# Mutating a minibinder against a Bacillota transcriptional antiterminator

The target was a transcriptional antiterminator from Bacillota, or possibly one domain of it, and the binder was a 67-residue miniprotein. Every structure and change in binding described here came from computation, with nothing measured at the bench.

Target sequence: MRPLSLELRLQLLQESGQISPEVAELTRWILKRVEERYGIAVTEENGAMFTTHLAVALQRLRSGEAIDQMLAEGLAEVKAYPEEWAFVNEVVAGEAGRRLGVTVPEAEIGFLAAHLITLVRPDGP

Starting binder: MVKRFKLPFEAKDGELEEEFPLPENISYRRAKRLYLLLQHYQQIFGDTEEVREAKEEVREFLEERRR

Here is the predicted structure of the unmutated complex.
Amino acid sequence: MRPLSLELRLQLLQESGQISPEVAELTRWILKRVEERYGIAVTEENGAMFTTHLAVALQRLRSGEAIDQMLAEGLAEVKAYPEEWAFVNEVVAGEAGRRLGVTVPEAEIGFLAAHLITLVRPDGP
Amino acid sequence: MVKRFKLPFEAKDGELEEEFPLPENISYRRAKRLYLLLQHYQQIFGDTEEVREAKEEVREFLEERRR
């Protein structure tokens, strides 16, 4: 099934035990920061994958199951987008440290940056 | 074109789905990023038939463009 909204998607993720309330709230906060920073609306139509993968990745960090492997070529690809790379490091990882007490490994920053770049650059390379 | 993925867990109203855009009329660089998203999916949710099929399609797209 496809939810009608990102809010419903987050509620279903939380109710199914995939994410905690704290992770759900952090994810909502991040989505709002993305909308503000990039001047876009993040909706179920364009943001379902970003929202789910971000939320579950944050939950895995809390559980000590962080992804710590990304190929160097992939990491180099996302680092070529310094604004999105900085956003994930400073905003996403920074707030995760403040709210969840976790450190986001570089590989996870890289994958989250890939998601962000794809979301905010729908027409571009 | 998009591929619909069923997430590998049961939600309140059944299985959650999301859409993954498959390459058709996109740049090589964007296709490389889509491959990274599939790698992330695989590491989070495991090696499903859906993710294997999507990775193969993106891989084929990338190989065609390298020629």
């Amino acid at each position: 099934m496809r939810p009608l909204s990102l809010e419903l998607r987050l509620q279903l993720l939380q109710e199914s035990g995939q994410i905690s309330p704290e992770v759900a709230e952090l994810t909502r906060w991040i989505l709002k920061r993305v909308e503000e920073r990039y001047g876009i609306a993040v909706t179920e139509e364009n943001g379902a994958m970003f929202t789910t993968h971000l939320a579950v990745a944050l939950q895995r960090l809390r559980s000590g199951e962080a992804i710590d492997q990304m190929l160097a070529e992939g990491l180099a690809e996302v680092k070529a987008y310094p604004e999105e790379w900085a956003f994930v490091n400073e905003v996403v990882a920074g707030e995760a440290g403040r709210r969840l007490g976790v450190t986001v490994p570089e590989a996870e920053i890289g994958f989250l940056a890939a998601h962000l770049i794809t979301l905010v650059r729908p027409d571009g390379p | 074109m998009v591929k619909r993925f069923k997430l590998p867990f049961e939600a309140k109203d059944g299985e959650l789905e999301e859409e993954f855009p498959l390459p058709e009329n996109i740049s090589y660089r964007r296709a490389k990023r889509l491959y990274l998203l599939l790698q992330h999916y695989q590491q989070i949710f495991g090696d499903t038939e859906e993710v294997r099929e999507a990775k193969e399609e993106v891989r084929e797209f990338l190989e065609e463009r390298r020629r």

The binder laid its first helix across a largely helical surface. At one end, its Arg29 and Arg33 reached target Tyr81. In the middle, its Leu36 and Leu37 met target Ala114, and farther along its Ile44 and Phe45 rested on target Val56. A binder loop and the second strand covered the target's N-terminal region and extended to its Met49 and His53.

Each step mutated the working design, meaning the best one found up to that point.

## Step 1: Gln39 to Glu and Tyr41 to His

Both mutations fell in the binder's first helix, where Gln39 lay against target Phe111 and Tyr41 against target His53. The pair gave a predicted gain and entered the working design.

Glu39 still touched target Phe111, while His41 stayed against target His53 and added a hydrogen bond to it. The smaller ring, able to donate or accept such a bond, may have suited that neighbor, although neither mutation was tested alone.

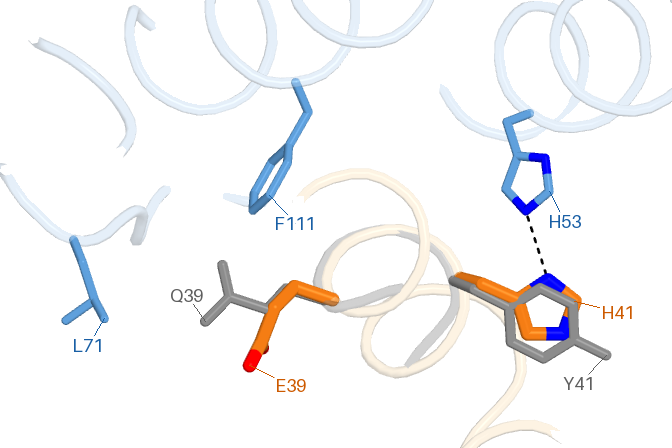
Gln39 to Glu and Tyr41 to His, with old side chains in gray, new ones in orange, and target His53, Leu71 and Phe111 in blue. Here and below, any dashes link polar atoms that lie close in one sampled model; the text goes by what most predictions agree on, which may be fewer bonds.

## Step 2: Lys12 to Val and Glu19 to Lys

Lys12, in the binder's loop, only grazed target Leu12 and Glu15, while Glu19, on the second strand, formed a salt bridge with target Arg2. Predicted affinity was lower, and both mutations were dropped.

Val12 found no lasting partner, and Lys19 merely brushed target Met49. Trading an attraction to the arginine for a like charge plausibly contributed.

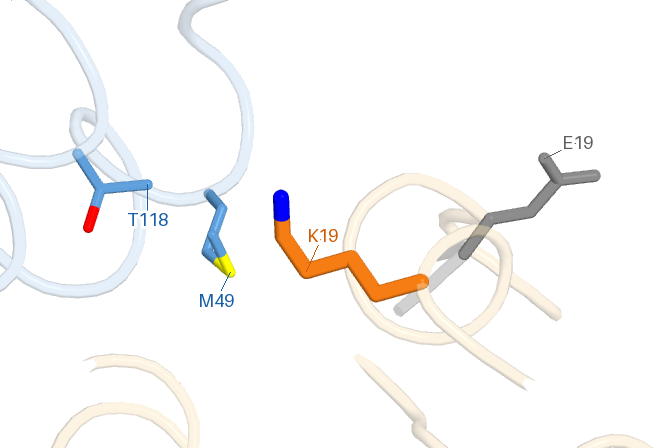
Glu19 to Lys near target Met49 and Thr118, with the old binder overlaid on the new pose.

## Step 3: His41 to Tyr and Gln43 to Glu

In the binder's helix, His41 hydrogen-bonded to target His53. Gln43 touched target Ile67 and Phe111 and bonded to the backbone of target Gln69. The result was a large predicted loss, so the working design stood.

The variant could not be placed reliably on the target. Since the starting design had accommodated Tyr41, suspicion falls on Glu43, which put a charge beside hydrophobic residues and lacked glutamine's hydrogen bond donor. That remains an inference.

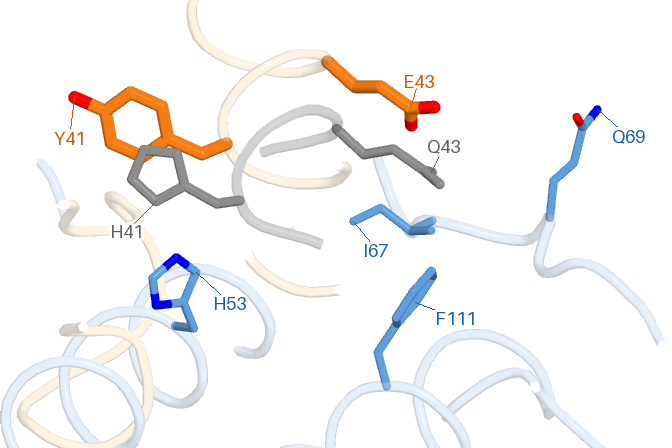
His41 to Tyr and Gln43 to Glu, overlaid on the earlier pose beside target His53, Ile67, Gln69 and Phe111.

## Step 4: Glu18 to Tyr

On the binder's second strand, Glu18 lay against target Met49 and Thr52. Predicted binding was improved, and Tyr18 joined Glu39 and His41 in the working design.

The tyrosine contacted target Ala48, Met49 and His53 and hydrogen-bonded to that histidine, while binder His41 lost its own bond there. An aromatic ring with a polar tip probably fitted this partly hydrophobic patch better than a carboxylate.

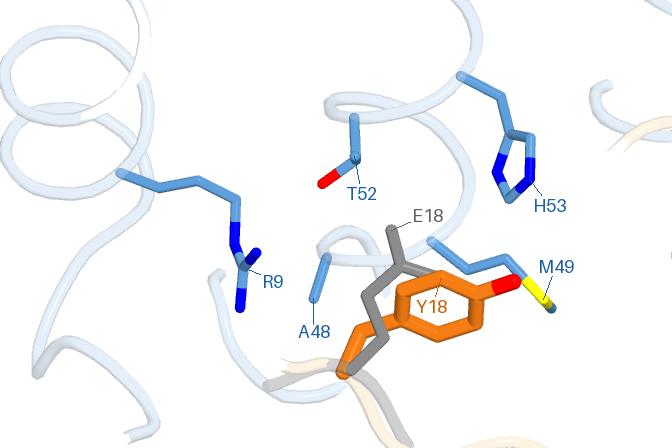
Glu18 to Tyr among target Arg9, Ala48, Met49, Thr52 and His53.

## Step 5: Lys6 to Gln

Lys6, on the binder's first strand, had no consistent contact with the target. The mutation was computed to be unfavorable and was left behind.

Gln6 made no lasting contact either. The adjoining loop shifted, with binder Phe9 replacing binder Leu7 on target Thr52, but the contacts offer no clear explanation.

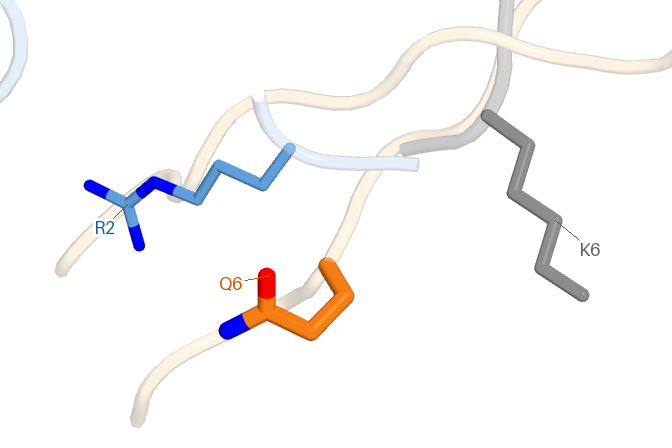
Lys6 to Gln and target Arg2, with the old binder overlaid on the new pose.

## Step 6: Arg33 to Glu

From the binder's helix, Arg33 made a salt bridge with target Glu77, hydrogen-bonded to target Tyr81 and leaned on target Ile117. Predicted affinity was far lower, and the arginine stayed.

No dependable bound arrangement emerged. Reversing the charge likely turned attraction to target Glu77 into repulsion, and it also shortened the side chain's reach.

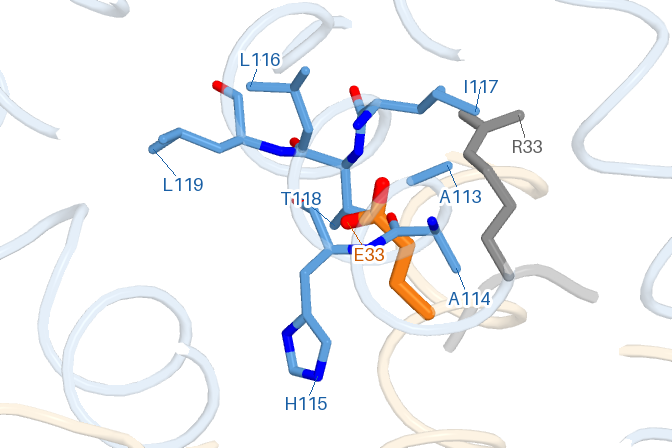
Arg33 to Glu, overlaid on the earlier pose beside target residues Ala113 through Leu119.

## Step 7: Ile44 to Gln

Farther along the helix, binder Ile44 sat among target Val56, Ala57, Arg60 and Ile67. Predicted binding was essentially unchanged, and the working design kept isoleucine.

Gln44 lost target Ile67 but held the other contacts, adding hydrogen bonds to target His53 and the backbone at His53 and Ala57. The polar bonds may have offset the loss of hydrophobic packing.

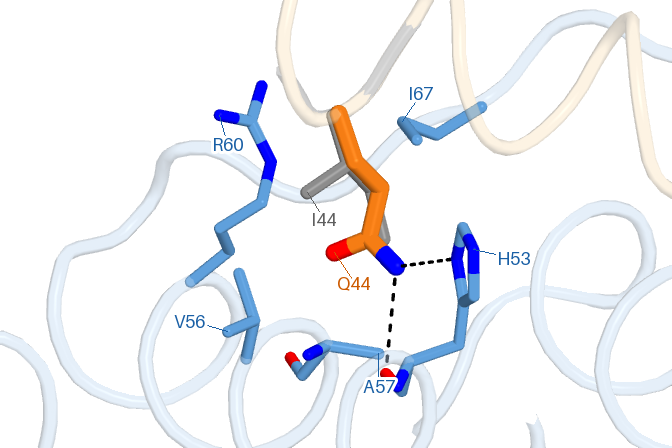
Ile44 to Gln among target His53, Val56, Ala57, Arg60 and Ile67.

## Step 8: Lys12 to Arg and Leu37 to Ile

The binder's Lys12 skimmed target Leu12 and Glu15, whereas its helical Leu37 nestled among target Met49, Ala114, His115 and Thr118. Together the mutations brought a large predicted loss and were discarded.

Arg12 reached target Ser16 and Gly17, and nearby loop contacts rearranged. Ile37 retained only target His115 and Thr118. This step alone could not separate the altered loop from the thinner helix packing.

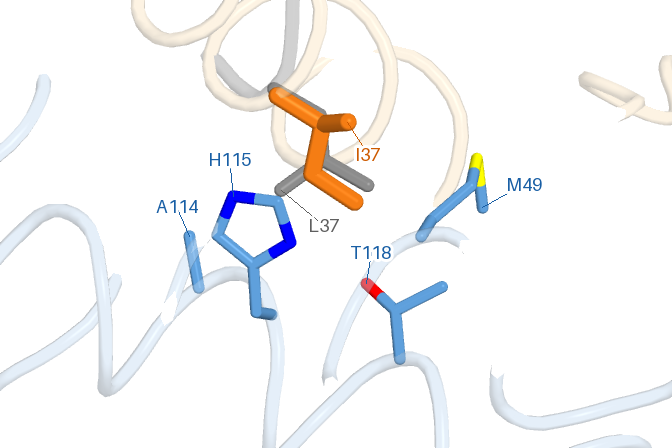
Leu37 to Ile beside target Met49, Ala114, His115 and Thr118.

## Step 9: Leu16 to Ile and Phe20 to Ile

Leu16, in the binder's loop, touched target Pro3, Arg9 and Leu13, and Phe20, on the second strand, touched target Met49. Predicted binding was sharply reduced, so neither mutation was kept.

Ile16 met target Pro3 and Leu12, while Ile20 remained on target Met49. Both positions stayed hydrophobic, which suggests that shape mattered at one or both.

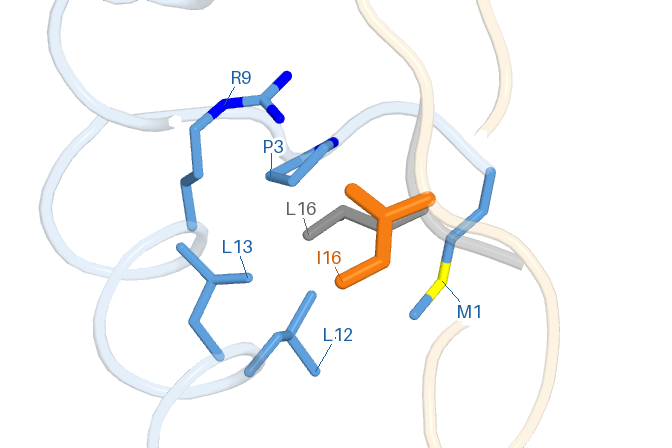
Leu16 to Ile with target Met1, Pro3, Arg9, Leu12 and Leu13.

## Step 10: Ala11 to Leu and Lys32 to Phe

The binder's loop residue Ala11 lightly touched target Ser16, and its helical Lys32 formed a salt bridge with target Glu77. A predicted loss ruled out the pair.

Leu11 reached target Leu12, and Phe32 lay over target Glu73, Gly74 and Glu77. The extra packing may not have repaid the loss of the lysine's salt bridge and of the one between binder Glu19 and target Arg2.

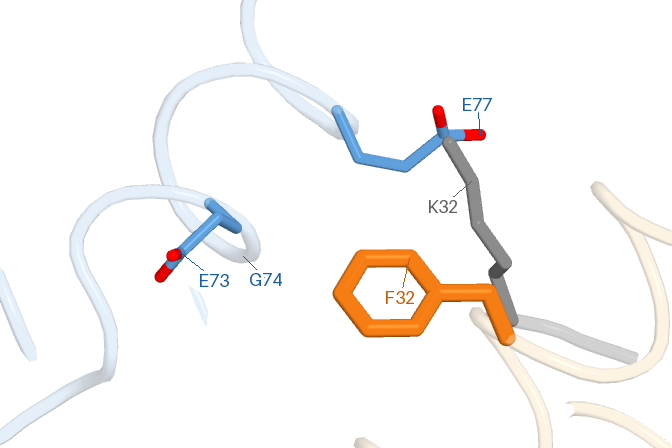
Lys32 to Phe beside target Glu73, Gly74 and Glu77.

## Step 11: Phe9 to Val and Leu37 to Ile

Phe9, in the binder's loop, covered target Leu13, Ser16 and Gln18, while Leu37 occupied its site among target Met49, Ala114, His115 and Thr118. The combination was computed to be unfavorable and was set aside.

Val9 no longer reached target Ser16, and Ile37 lost target Ala114. Valine may have been too small to replace the ring, though the two effects were mixed here.

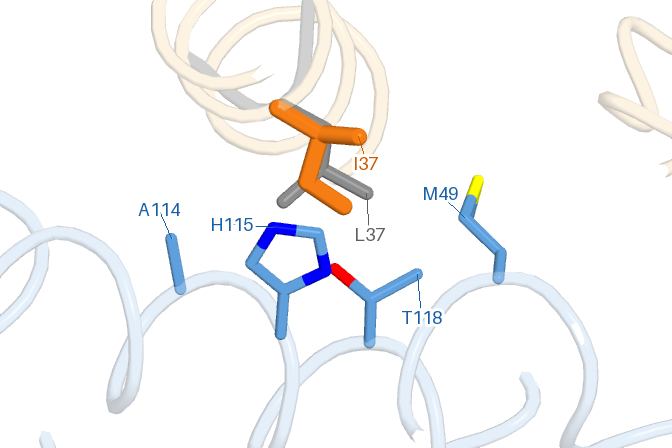
Leu37 to Ile among target Met49, Ala114, His115 and Thr118.

## Step 12: Glu19 to Asp and Leu36 to Met

Binder Glu19 paired with target Arg2, and the helix's Leu36 rested on target Met70, Gly74 and Ala114. Predicted affinity came out lower, leaving the working design as it was.

Asp19 preserved the salt bridge, and Met36 kept leucine's partners while adding target Val78. These local contacts do not explain the loss, though contacts around binder Phe9 shifted again.

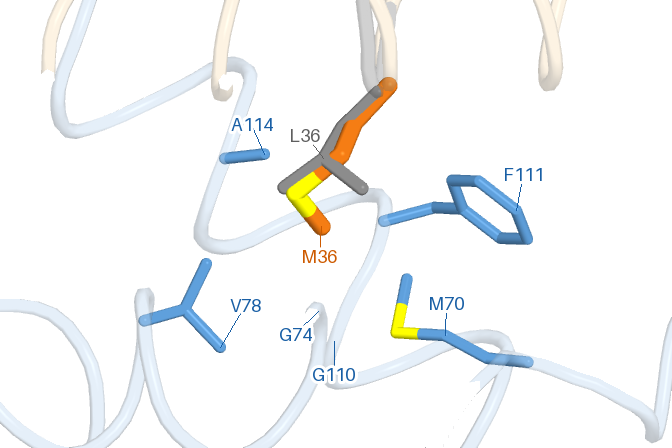
Leu36 to Met with target Met70, Gly74, Val78, Gly110, Phe111 and Ala114.

## Step 13: Leu37 to Ile

This time binder Leu37, the neighbor of target Met49, Ala114, His115 and Thr118, was mutated alone. Predicted binding stayed about level, and leucine was retained.

Ile37 gave up only target Ala114, so the site apparently tolerated a similar hydrophobic shape. That points to Arg12 in step 8 and Val9 in step 11 as the likelier sources of those losses, alone or in combination with Ile37.

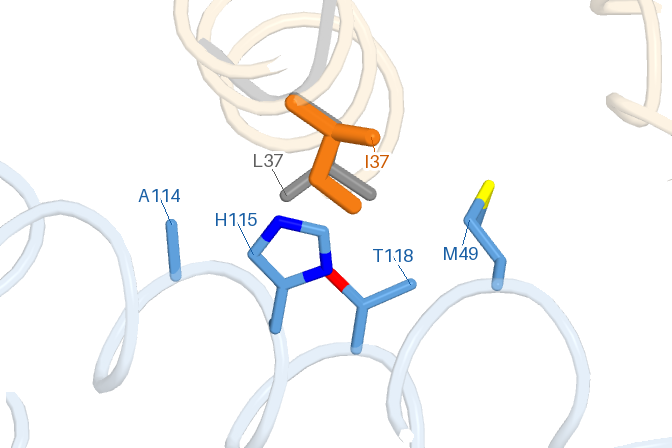
Leu37 to Ile with target Met49, Ala114, His115 and Thr118.

## Step 14: Asp13 to Ser and Tyr18 to Gln

Asp13, in the binder's loop, scarcely reached target Met1. Tyr18 lay against target Ala48, Met49 and His53, with a hydrogen bond to the last. The pair was computed to be strongly unfavorable and went no further.

Ser13 had no stable contact. Gln18 still touched target Met49 and His53, but lost target Ala48 and the hydrogen bond. This fits the value of tyrosine seen in step 4, although Ser13 may have shared the cost.

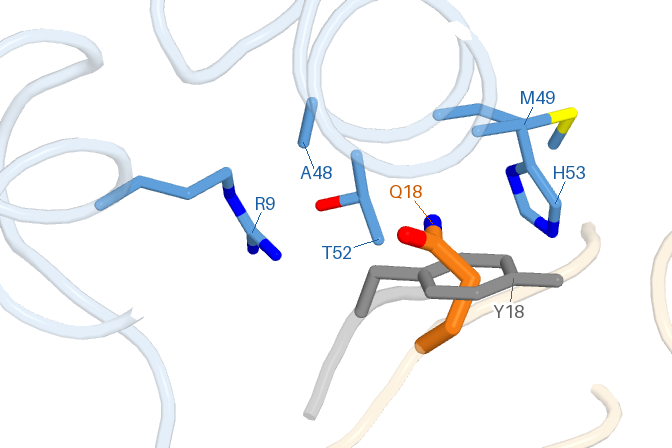
Tyr18 to Gln among target Arg9, Ala48, Met49, Thr52 and His53.

## Step 15: Arg33 to Tyr and Leu37 to Asp

Along the binder's helix, Arg33 engaged target Glu77, Tyr81 and Ile117, and Leu37 met target Met49, Ala114, His115 and Thr118. Predicted binding was greatly reduced, and both mutations were rejected.

The variant's position on the target was too uncertain to assign contacts. Tyrosine could not supply a salt bridge, and aspartate would have put a charge in a site that accepted leucine and isoleucine. Either could have been damaging.

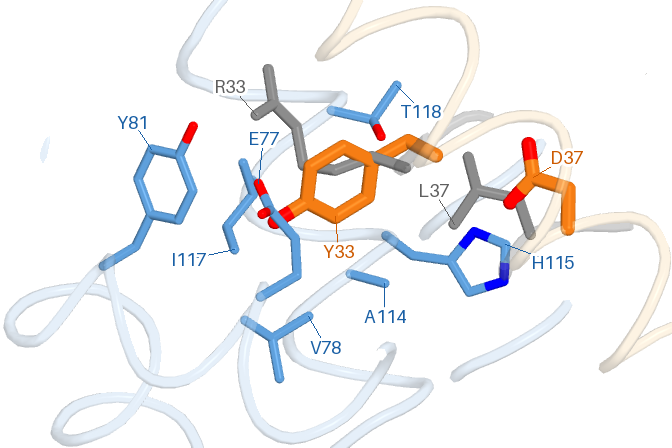
Arg33 to Tyr and Leu37 to Asp, overlaid on the earlier pose near target Glu77, Tyr81, Ala114, His115, Ile117 and Thr118.

## Step 16: Glu10 to Pro

In the binder's loop, Glu10 made only glancing contact with target Ser16. The mutation produced a predicted loss and was not adopted.

The backbone of Pro10 hydrogen-bonded to target Gln18, but binder Phe9 lost that partner and binder Leu7 left target Thr52. Proline's restricted backbone may have held the loop in a less suitable shape.

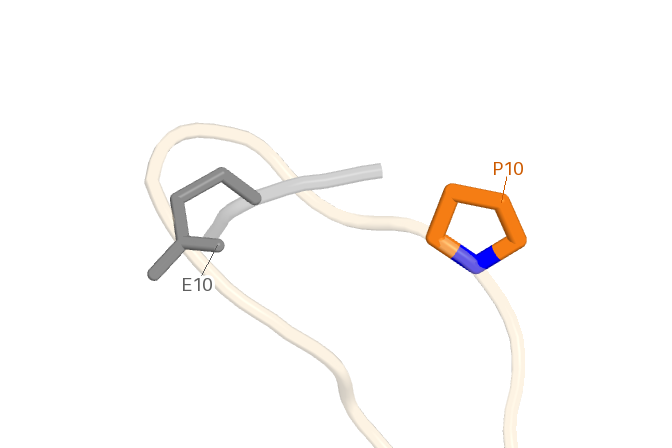
Glu10 to Pro, with the old binder overlaid on the new pose and no target residue near enough to draw.

## The final design

The best design was the one from step 4, carrying Glu18 to Tyr, Gln39 to Glu and Tyr41 to His. It showed a large predicted gain over the start, and its interface was modelled with confidence.

Final binder: MVKRFKLPFEAKDGELEYEFPLPENISYRRAKRLYLLLEHHQQIFGDTEEVREAKEEVREFLEERRR

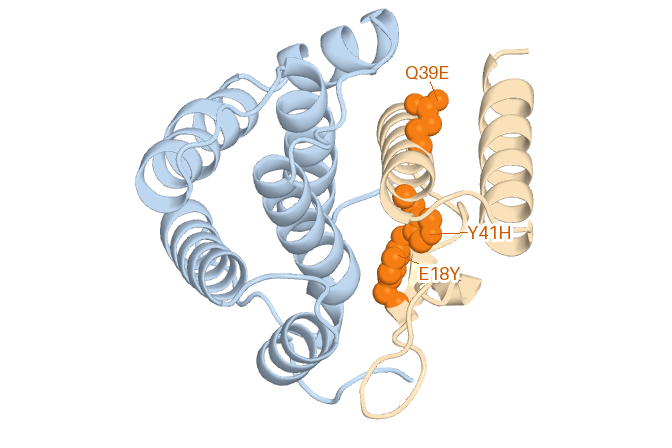
The final complex, with the target in pale blue, the binder in pale orange and the mutated side chains as orange spheres.

## What this target wants from a binder

Along the binder's helix, the predictions favor positive side chains at 29, 32 and 33 facing target Glu77, followed by hydrophobic ones at 36 and 37. Leucine and isoleucine fared alike at 37, as did isoleucine and glutamine at 44. Glu39 and His41 were favored as a pair, alongside a neutral Gln43. Binder His40 bonded to target Glu108 and His115 but was never varied.

On the binder's strand, the clearest preference was tyrosine at 18, combining packing around target Met49 with a hydrogen bond to target His53. Paired mutations suggest, less firmly, keeping binder Glu19 opposite target Arg2 and preserving the shapes of binder Phe9, Leu16 and Phe20.

The predictions argue against a negative charge at binder position 33, and probably at 37 and 43. They also favor leaving binder positions 6 and 9 through 13 alone: every variant that changed one had lower predicted affinity, even where the original residue hardly met the target.